Reviewing a minibinder against thiamine-phosphate synthase

Target, thiamine-phosphate synthase from Thermoprotei: MMEDRRRVIEEVKRALKLLEEDPIFYKLIPEVRTNLVMCVEDAKSIEDVVGVPGRITHVFGKVVPVGEPAYGGSWHMARLLLAIRRYFPEIRAAMNLRYYEELVKLAKELGYVVSFFDRRKEPEEIKRVEGRTMEWAAGEIYKNAGGRTPQIAYDLGDWGKEPGIVVFGRSATEVVEIALRLAHEAARRGII

Starting binder, 63 residues: MEIIKSLKSSPKGDNLYKILLLKDKGIYGIFIEDLSKKEKALITRSDKKIIESAFETIKRLFF

This is the structural model for those sequences.
């Protein structure tokens, strides 16, 4: 248990280094900024999820993780990760990206499993209960995944809620590799 | 407003950077300027540890 927790932090640090070294990824960082999360195998709460306190921003075209990776370092992405694991326990990592419709189309073309949820359809009783949005979103992602483990989910947003993309994977490195493949192909095609 | 640290980089390629670590009324900030391109950025947080980490990361990436 203690060694696994250290391994997860080191995995996130390695994955962040890949993002920092990449010249294209900053274009996929949304206005709310990005977080990258990864949990231990038997994660039960936010305190079992490594994230980046202060999120991942960009400055002059460089990717800047604001805080150092830490357990409890994410709220929203960690809650989504824990919620999706109720349906797909093999998912251990997630990262949010800026929404581009053409990026979703590209992900489908490249053969990734793509799901979605639509915030405009979130029931008002769920919206009123703090913390229930991510459980609802995970259920929608499950419903729309067609019986397969999702690698990508998009969120169409709502008034005051930025649309987004989430990449899911078995590790922080896998999530980053998917995101970088998307970024580089999208840049090559002029999408970003 | 209190300036806690101020740094200028040596040029990396054609770019010269100036970075200030700031504190104002309990809020910490990093003000970053690309002097070559005349671009500015600001990162603010209330948590001193988070901002200090960001400052070291920015030094590493730009200096």
């Amino acid at each position: 248990m203690m060694e696994d927790r250290r391994r997860v932090i080191e995995e996130v640090k390695r994955a962040l280094k890949l993002l920092e070294e990449d010249p294209i990824f900053y274009k996929l960082i949304p206005e709310v900024r990005t977080n990258l999360v990864m949990c231990v195998e038997d994660a039960k709460s936010i305190e079992d999820v490594v994230g980046v306190p202060g999120r991942i921003t960009h400055v002059f075209g460089k990717v800047v993780p604001v805080g150092e990776p830490a357990y409890g370092g994410s709220w929203h992405m960690a809650r989504l990760l824990l919620a999706i694991r109720r349906y797909f326990p093999e998912i251990r990592a997630a990262m949010n990206l800026r929404y581009y419709e053409e990026l979703v189309k590209l992900a489908k073309e490249l053969g990734y499993v793509v799901s979605f949820f639509d915030r405009r359809k979130e029931p008002e009783e769920i919206k009123r209960v703090e913390g229930r949005t991510m459980e609802w979103a995970a259920g929608e992602i499950y419903k729309n995944a067609g019986g397969r483990t999702p690698q990508i989910a998009y969120d169409l947003g709502d008034w005051g809620k930025e649309p987004g993309i989430v990449v899911f994977g078995r590790s922080a490195t896998e999530v980053v590799e998917i995101a970088l493949r998307l970024a580089h192909e999208a840049a090559r095609r002029g999408i970003i | 407003m209190e300036i806690i640290k101020s740094l200028k980089s040596s040029p990396k390629g054609d770019n010269l950077y100036k970075i200030l670590l700031l504190k104002d009324k309990g809020i910490y900030g990093i003000f970053i300027e690309d002097l070559s391109k005349k671009e500015k950025a600001l990162i603010t947080r209330s948590d001193k540890k988070i901002i200090e980490s960001a400052f070291e990361t920015i030094k590493r990436l730009f200096f």

The site runs mainly along the target's strands and loops from P53 to E68, with E20 on a nearby helix. It offers hydrophobic side chains at V59, F60, V64 and V66, along with exposed backbone. The binder meets it with three strands and a helix. All structures here are predicted, and each verdict on binding is computed from them rather than measured. Mutations are made in the binder, and each design is compared with the baseline, the best one so far.

The first design is I32V+E33K+R45L+S53G. Binder I32 rests on target V59 and F60, and binder R45 hydrogen-bonds to the backbone of target G54; the other two positions only graze the target. Predicted affinity is much lower. The new valine and leucine keep their packing partners, but the hydrogen bond is gone. Glycine may also destabilize the helix, though no single cause is isolated.

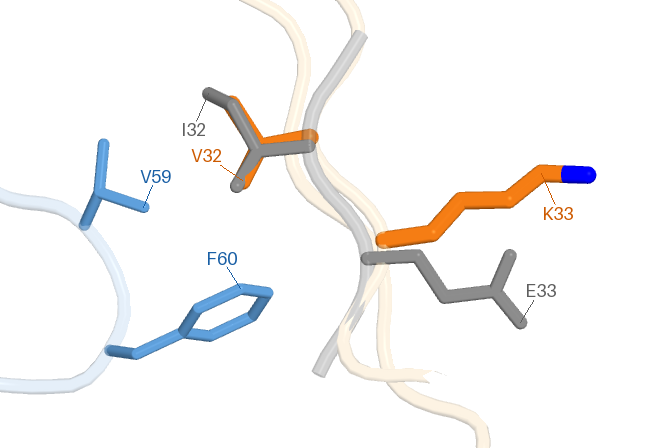
I32V and E33K near target V59 and F60, with old side chains gray, new ones orange and target residues blue. In every panel, a dashed line is a polar contact in that particular model; some don't hold up in repeat predictions, and the text doesn't count them.

E33D+L61H shortens an acid at the edge of target F60 and replaces a helix leucine lying against target E20 and V64. This is a much poorer predicted binder. Histidine leaves target V64 for K62 and bonds to the V63 backbone. New hydrogen bonds may not repay the loss of a well-fitted hydrophobic side chain.

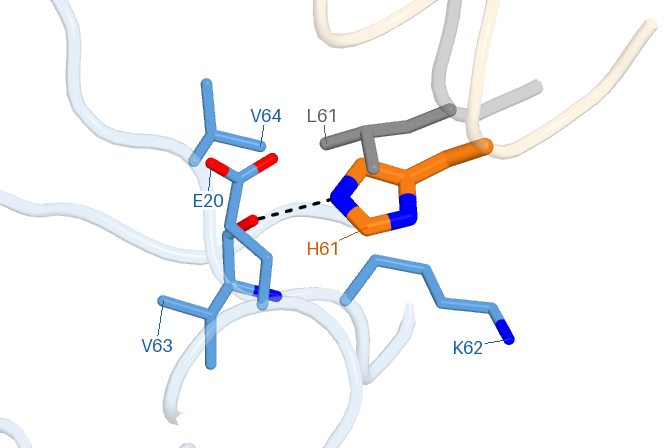
L61H beside target E20, K62, V63 and V64.

R45N+T57N changes the arginine on target G54 and V66 and a helix threonine that brushes target E20, V64 and P65. Predicted affinity is higher, and this becomes the baseline. Binder N57 hydrogen-bonds to the backbone of target P65, while binder N45 hardly reaches the target. Packing shifts too: binder I43 replaces I50 on target V66, and binder I58 loses target V64. The new backbone bond is a plausible source of the gain, but either mutation could contribute.

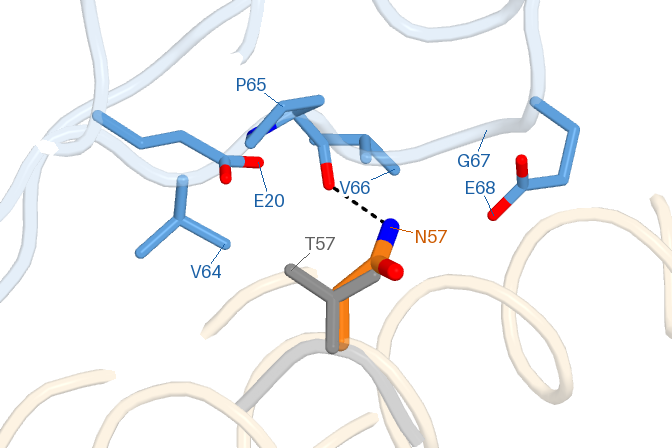
T57N with target E20 and V64 through E68.

Y17Q+I50E+S53R+A54E alters the tyrosine on target F60 and three helix residues that cover target P53 and V66 through E68. The result is a far poorer predicted binder, with no reliable bound arrangement. Binder A54 sits close enough to share a backbone hydrogen bond with target V66, so large charged residues in this stretch may hold the helix away.

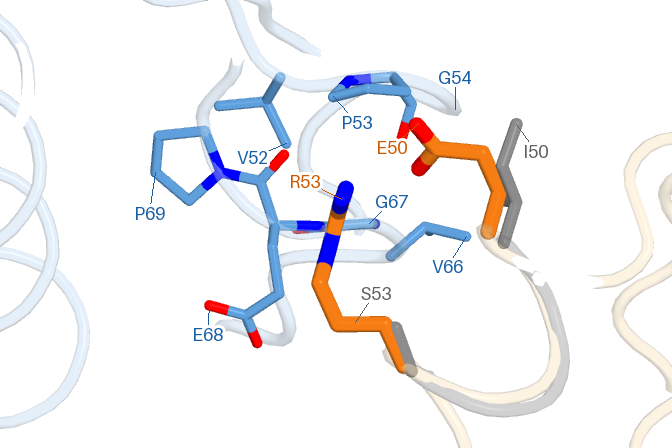
S53R and I50E overlaid on the earlier pose, near target P53, G54 and V66 through P69.

S53Y+R60H replaces a serine hydrogen-bonded to target E68 and an arginine that forms a salt bridge with target E20. Predicted affinity is far lower, and the binder's placement becomes uncertain. Tyrosine is probably too large to reproduce serine's close bonds, while the shorter, mostly neutral histidine is unlikely to sustain the salt bridge.

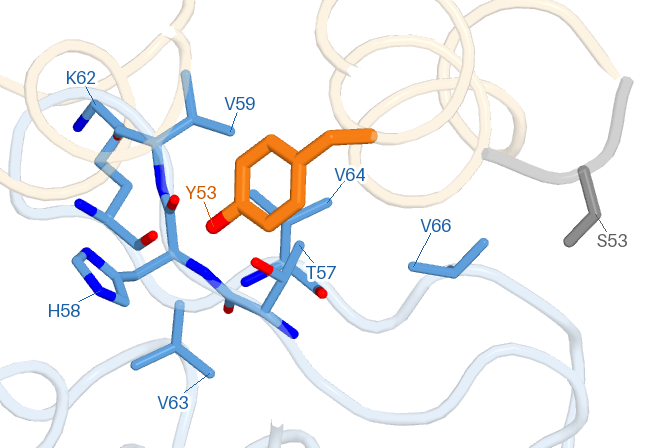
S53Y overlaid on the earlier pose, with target residues including T57, V59, V64 and V66.

Y17L+I43A trims two strand residues, the first touching target F60 and the second target T57 and V66. The design is a much poorer predicted binder and has no dependable pose. Reduced hydrophobic coverage of both patches is a reasonable explanation.

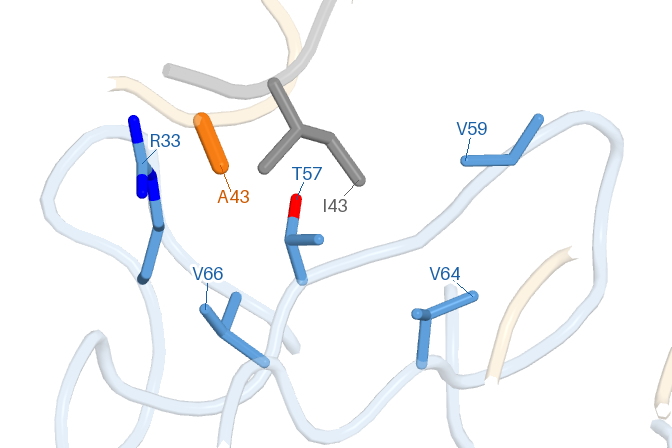
I43A with target R33, T57, V59, V64 and V66.

I30L+F63L changes a strand residue and the binder's last residue, neither in steady contact with the target. It is a better predicted binder, and both mutations are carried forward. The leucines also stay off the target, but binder A41 gains target V59, binder I58 gains target V59 and V64, and binder I32 loses target V59. The benefit may come indirectly, through repacking within the binder.

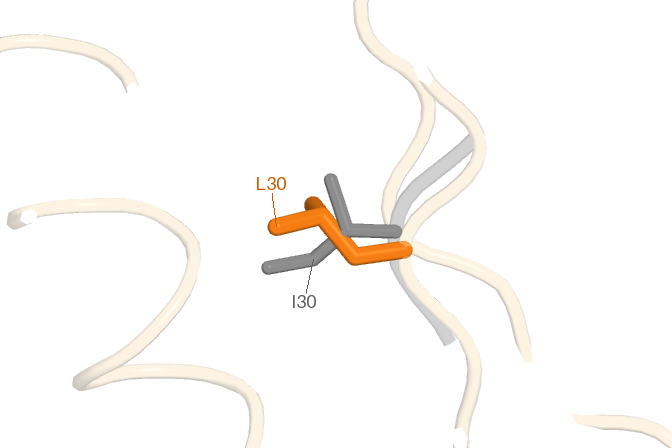
I30L, with no target residue near enough to draw.

S36L+I58V alters a loop serine with no steady target contact and the helix isoleucine on target V59 and V64. Predicted affinity is about the same, so the baseline stands. The valine only skims target V64, while binder I32 regains target V59, perhaps compensating.

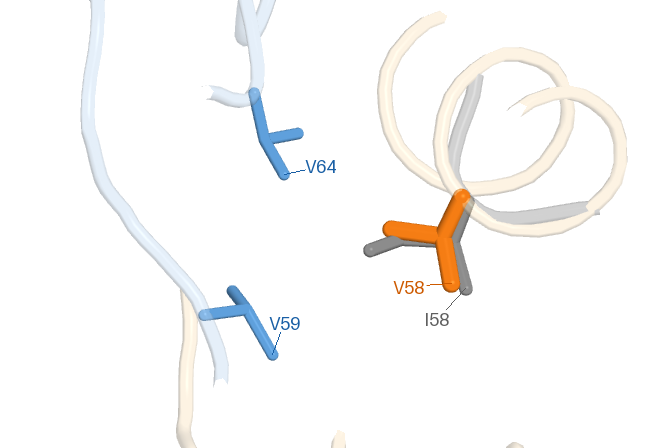
I58V beside target V59 and V64.

L21F+D24E changes two residues of the second strand that make no lasting contact with the target. Predicted affinity is essentially unchanged, and the pair is not kept. Neither replacement engages the target, which probably explains the indifference.

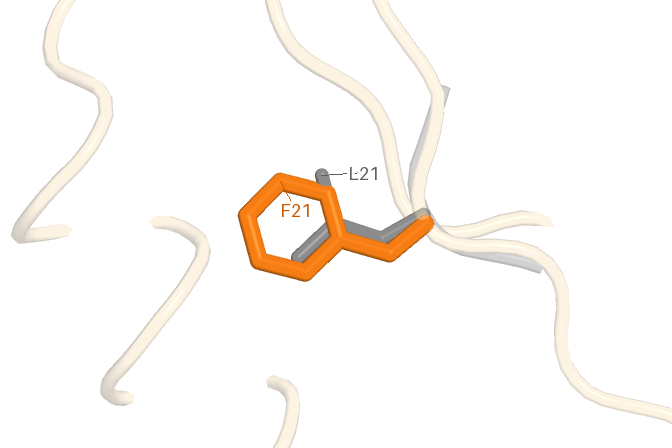
L21F, shown without target residues because none is close.

L21F+S36T pairs the same strand mutation with a loop change, again at positions outside the interface. The design is a comparable predicted binder, leaving the baseline in place. Both new side chains remain without a steady target partner.

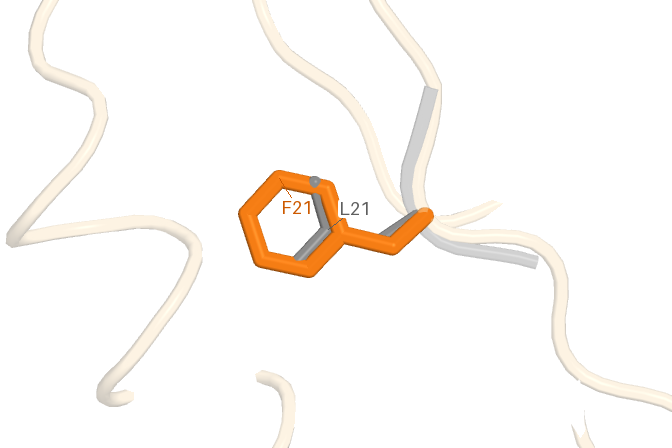
L21F, with no part of the target close enough to show.

A41M+N57R enlarges a strand alanine on target V59 and F60 and the asparagine that now bonds to both target P65 and E68. Predicted affinity is much lower. Methionine keeps the same partners, and arginine retains the backbone bond while forming salt bridges with target E20 and E68. However, binder R60 loses its bridge to target E20, binder S53 its bond to the target V66 backbone, and binder I58 its packing on target V59. The added bulk seems to disrupt more than it supplies.

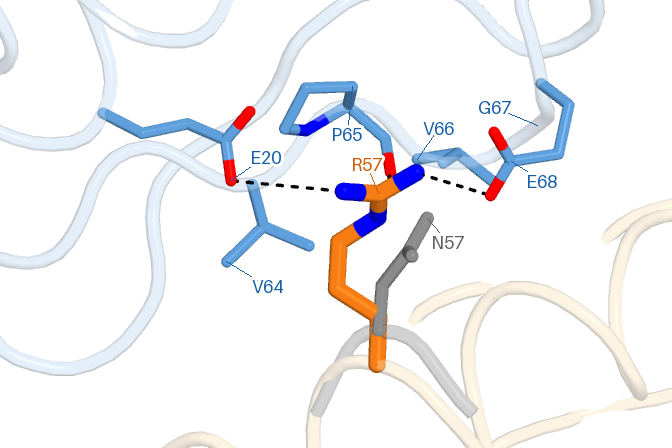
N57R with target E20 and V64 through E68.

E33Q+K40E+A41L+A54E changes two residues at the fringe of target F60, the alanine on target V59 and F60, and the alanine against target V66. This is a far poorer predicted binder that cannot be placed with confidence. Crowding at either alanine position could be responsible.

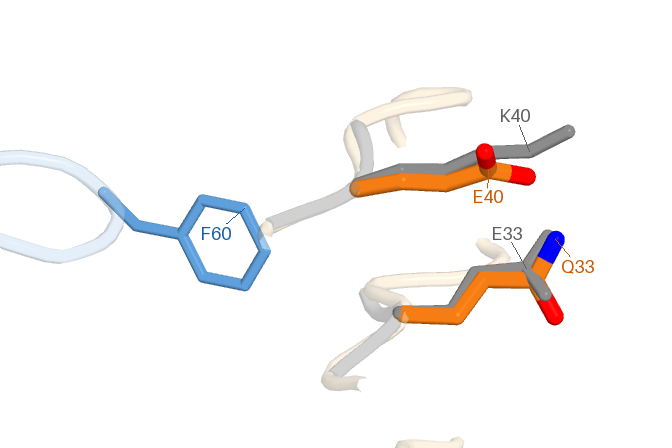
E33Q and K40E overlaid on the earlier pose, near target F60.

Y17H+E33K+I58Y+L61V alters two strand residues by target F60 and two helix residues that share target V64. Predicted affinity is much lower, with no clear docking. Swapping snug aliphatic side chains for a bulky ring and a shorter branch may spoil the helix's fit, and histidine offers target F60 less surface.

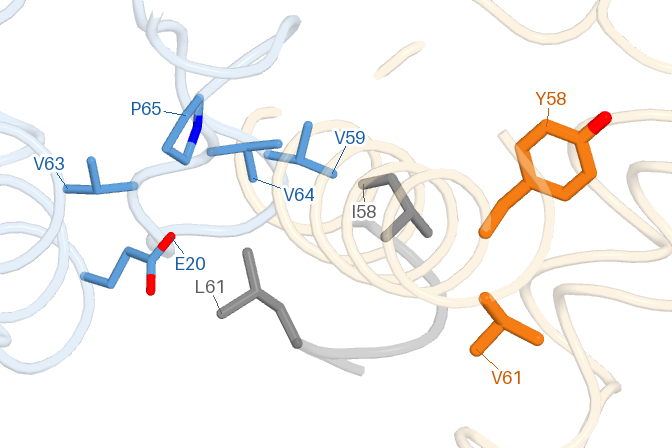
L61V and I58Y overlaid on the earlier pose, with target E20, V59 and V63 through P65.

G29S+D34N+S36L+I58V revisits the earlier loop and helix pair, adding changes to a strand glycine with no steady target contact and an aspartate lying on target F60. Predicted affinity is higher, and all four enter the baseline. Binder N34 and V58 touch the target only lightly, and binder I32 recovers target V59. Since S36L+I58V alone made little difference, G29S, D34N or their interplay with that pair likely matters. The contacts do not explain how.

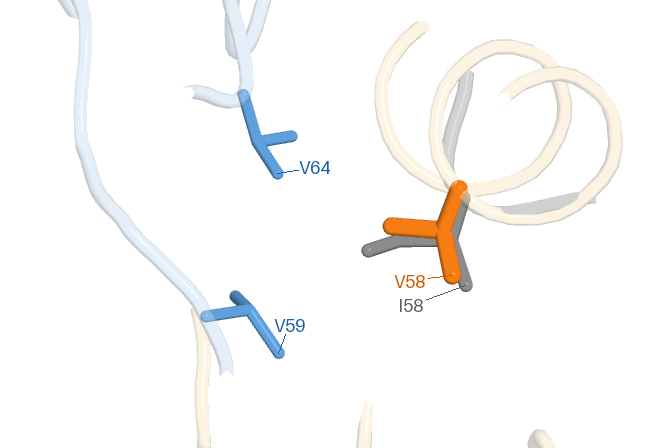
I58V near target V59 and V64.

E39H+N57K replaces a strand glutamate resting on target F60 and the asparagine bonded to target P65 and E68. It is a much poorer predicted binder, without a trustworthy pose. Lysine could complement the nearby acids, but it may lack the short amide's bonding geometry; the histidine may also contribute.

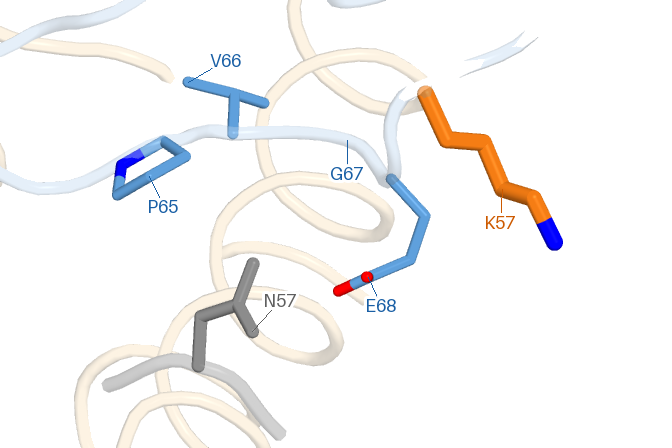
N57K overlaid on the earlier pose, beside target P65 through E68.

Y17P+E39K+N57D+L61F changes two residues on target F60, the same asparagine, and the leucine on target E20 and V64. Predicted affinity is far lower, and no convincing complex emerges. Proline tends to disrupt strands, and an aspartate side chain cannot donate the bond to target P65 and may repel E68, so several causes are plausible.

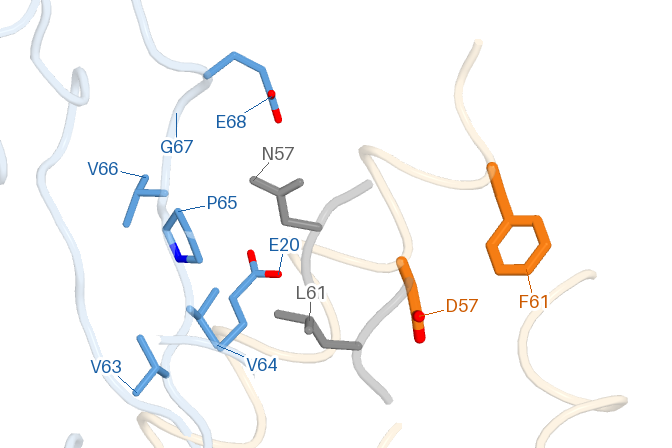
L61F and N57D overlaid on the earlier pose, with target E20 and V63 through E68.

S53A+L61I removes a hydroxyl bonded to target V66 and E68 and reshapes the leucine on target E20 and V64. Predicted affinity stays about level, and the baseline is retained. Alanine still lies against target G67, while isoleucine keeps both partners and adds target K62. Either the serine's bonds are dispensable or the extra packing offsets their loss.

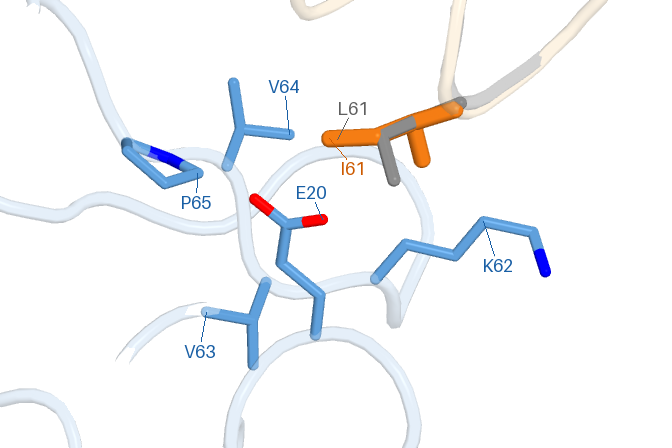
L61I with target E20 and K62 through P65.

N34M+E39Q+N45G+L61T alters two residues by target F60, an asparagine grazing target G54, and the leucine on target E20 and V64. The design is a much poorer predicted binder, and its position on the target is unresolved. A small polar threonine may cover target V64 poorly, and glycine may loosen the strand.

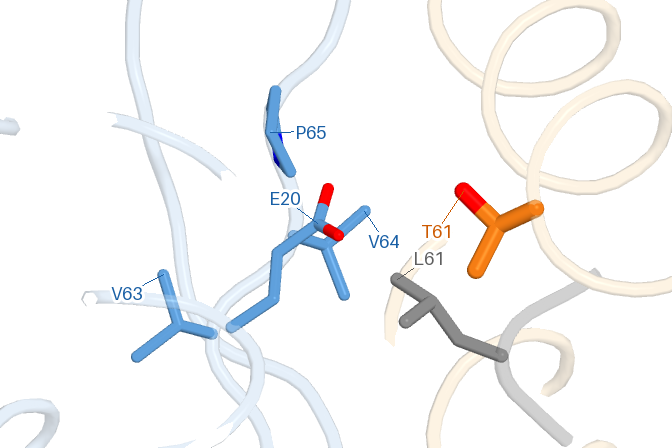
L61T overlaid on the earlier pose, near target E20 and V63 through P65.

The best design overall carries G29S+I30L+D34N+S36L+R45N+T57N+I58V+F63L. It is a far better predicted binder than the start, with a confidently modelled interface.

Its sequence: MEIIKSLKSSPKGDNLYKILLLKDKGIYSLFIENLLKKEKALITNSDKKIIESAFENVKRLFL

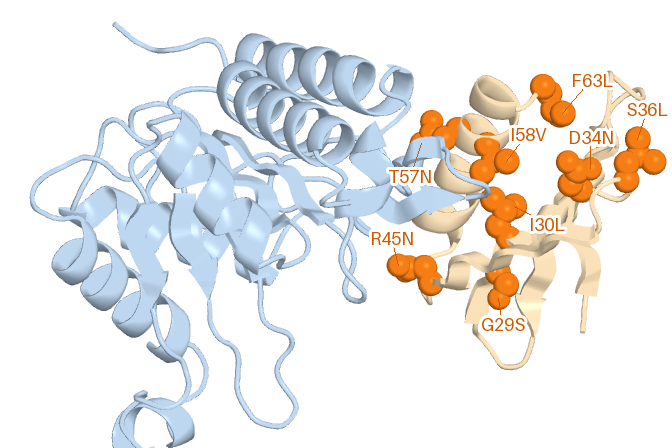
The whole final complex, target pale blue and binder pale orange, with side chains that differ from the start as orange spheres.

The predictions favor a binder that surrounds target V59 and F60 with largely hydrophobic surface, here from binder Y17, I32, A41 and F62, with E39 alongside. Aliphatic residues cover the rest: binder I43 on target T57 and V66, binder I50 on target P53, and leucine, or possibly isoleucine, at binder position 61 on target V64. Along target P65 through E68, they favor compact helix residues: serine or alanine at binder position 53, alanine at 54 for the close backbone bond, and asparagine at 57 as a hydrogen-bond donor. Binder R60 supplies the positive charge for target E20.

Because every mutation came with others, the cautions are inferences. The predictions disfavor designs with bulk at binder positions 41, 53 or 54, charge at 57, polar residues at 61, or less packing surface at 17 and 43. They also suggest that positions off the interface deserve attention, and that an extra salt bridge is worth little if existing contacts give way.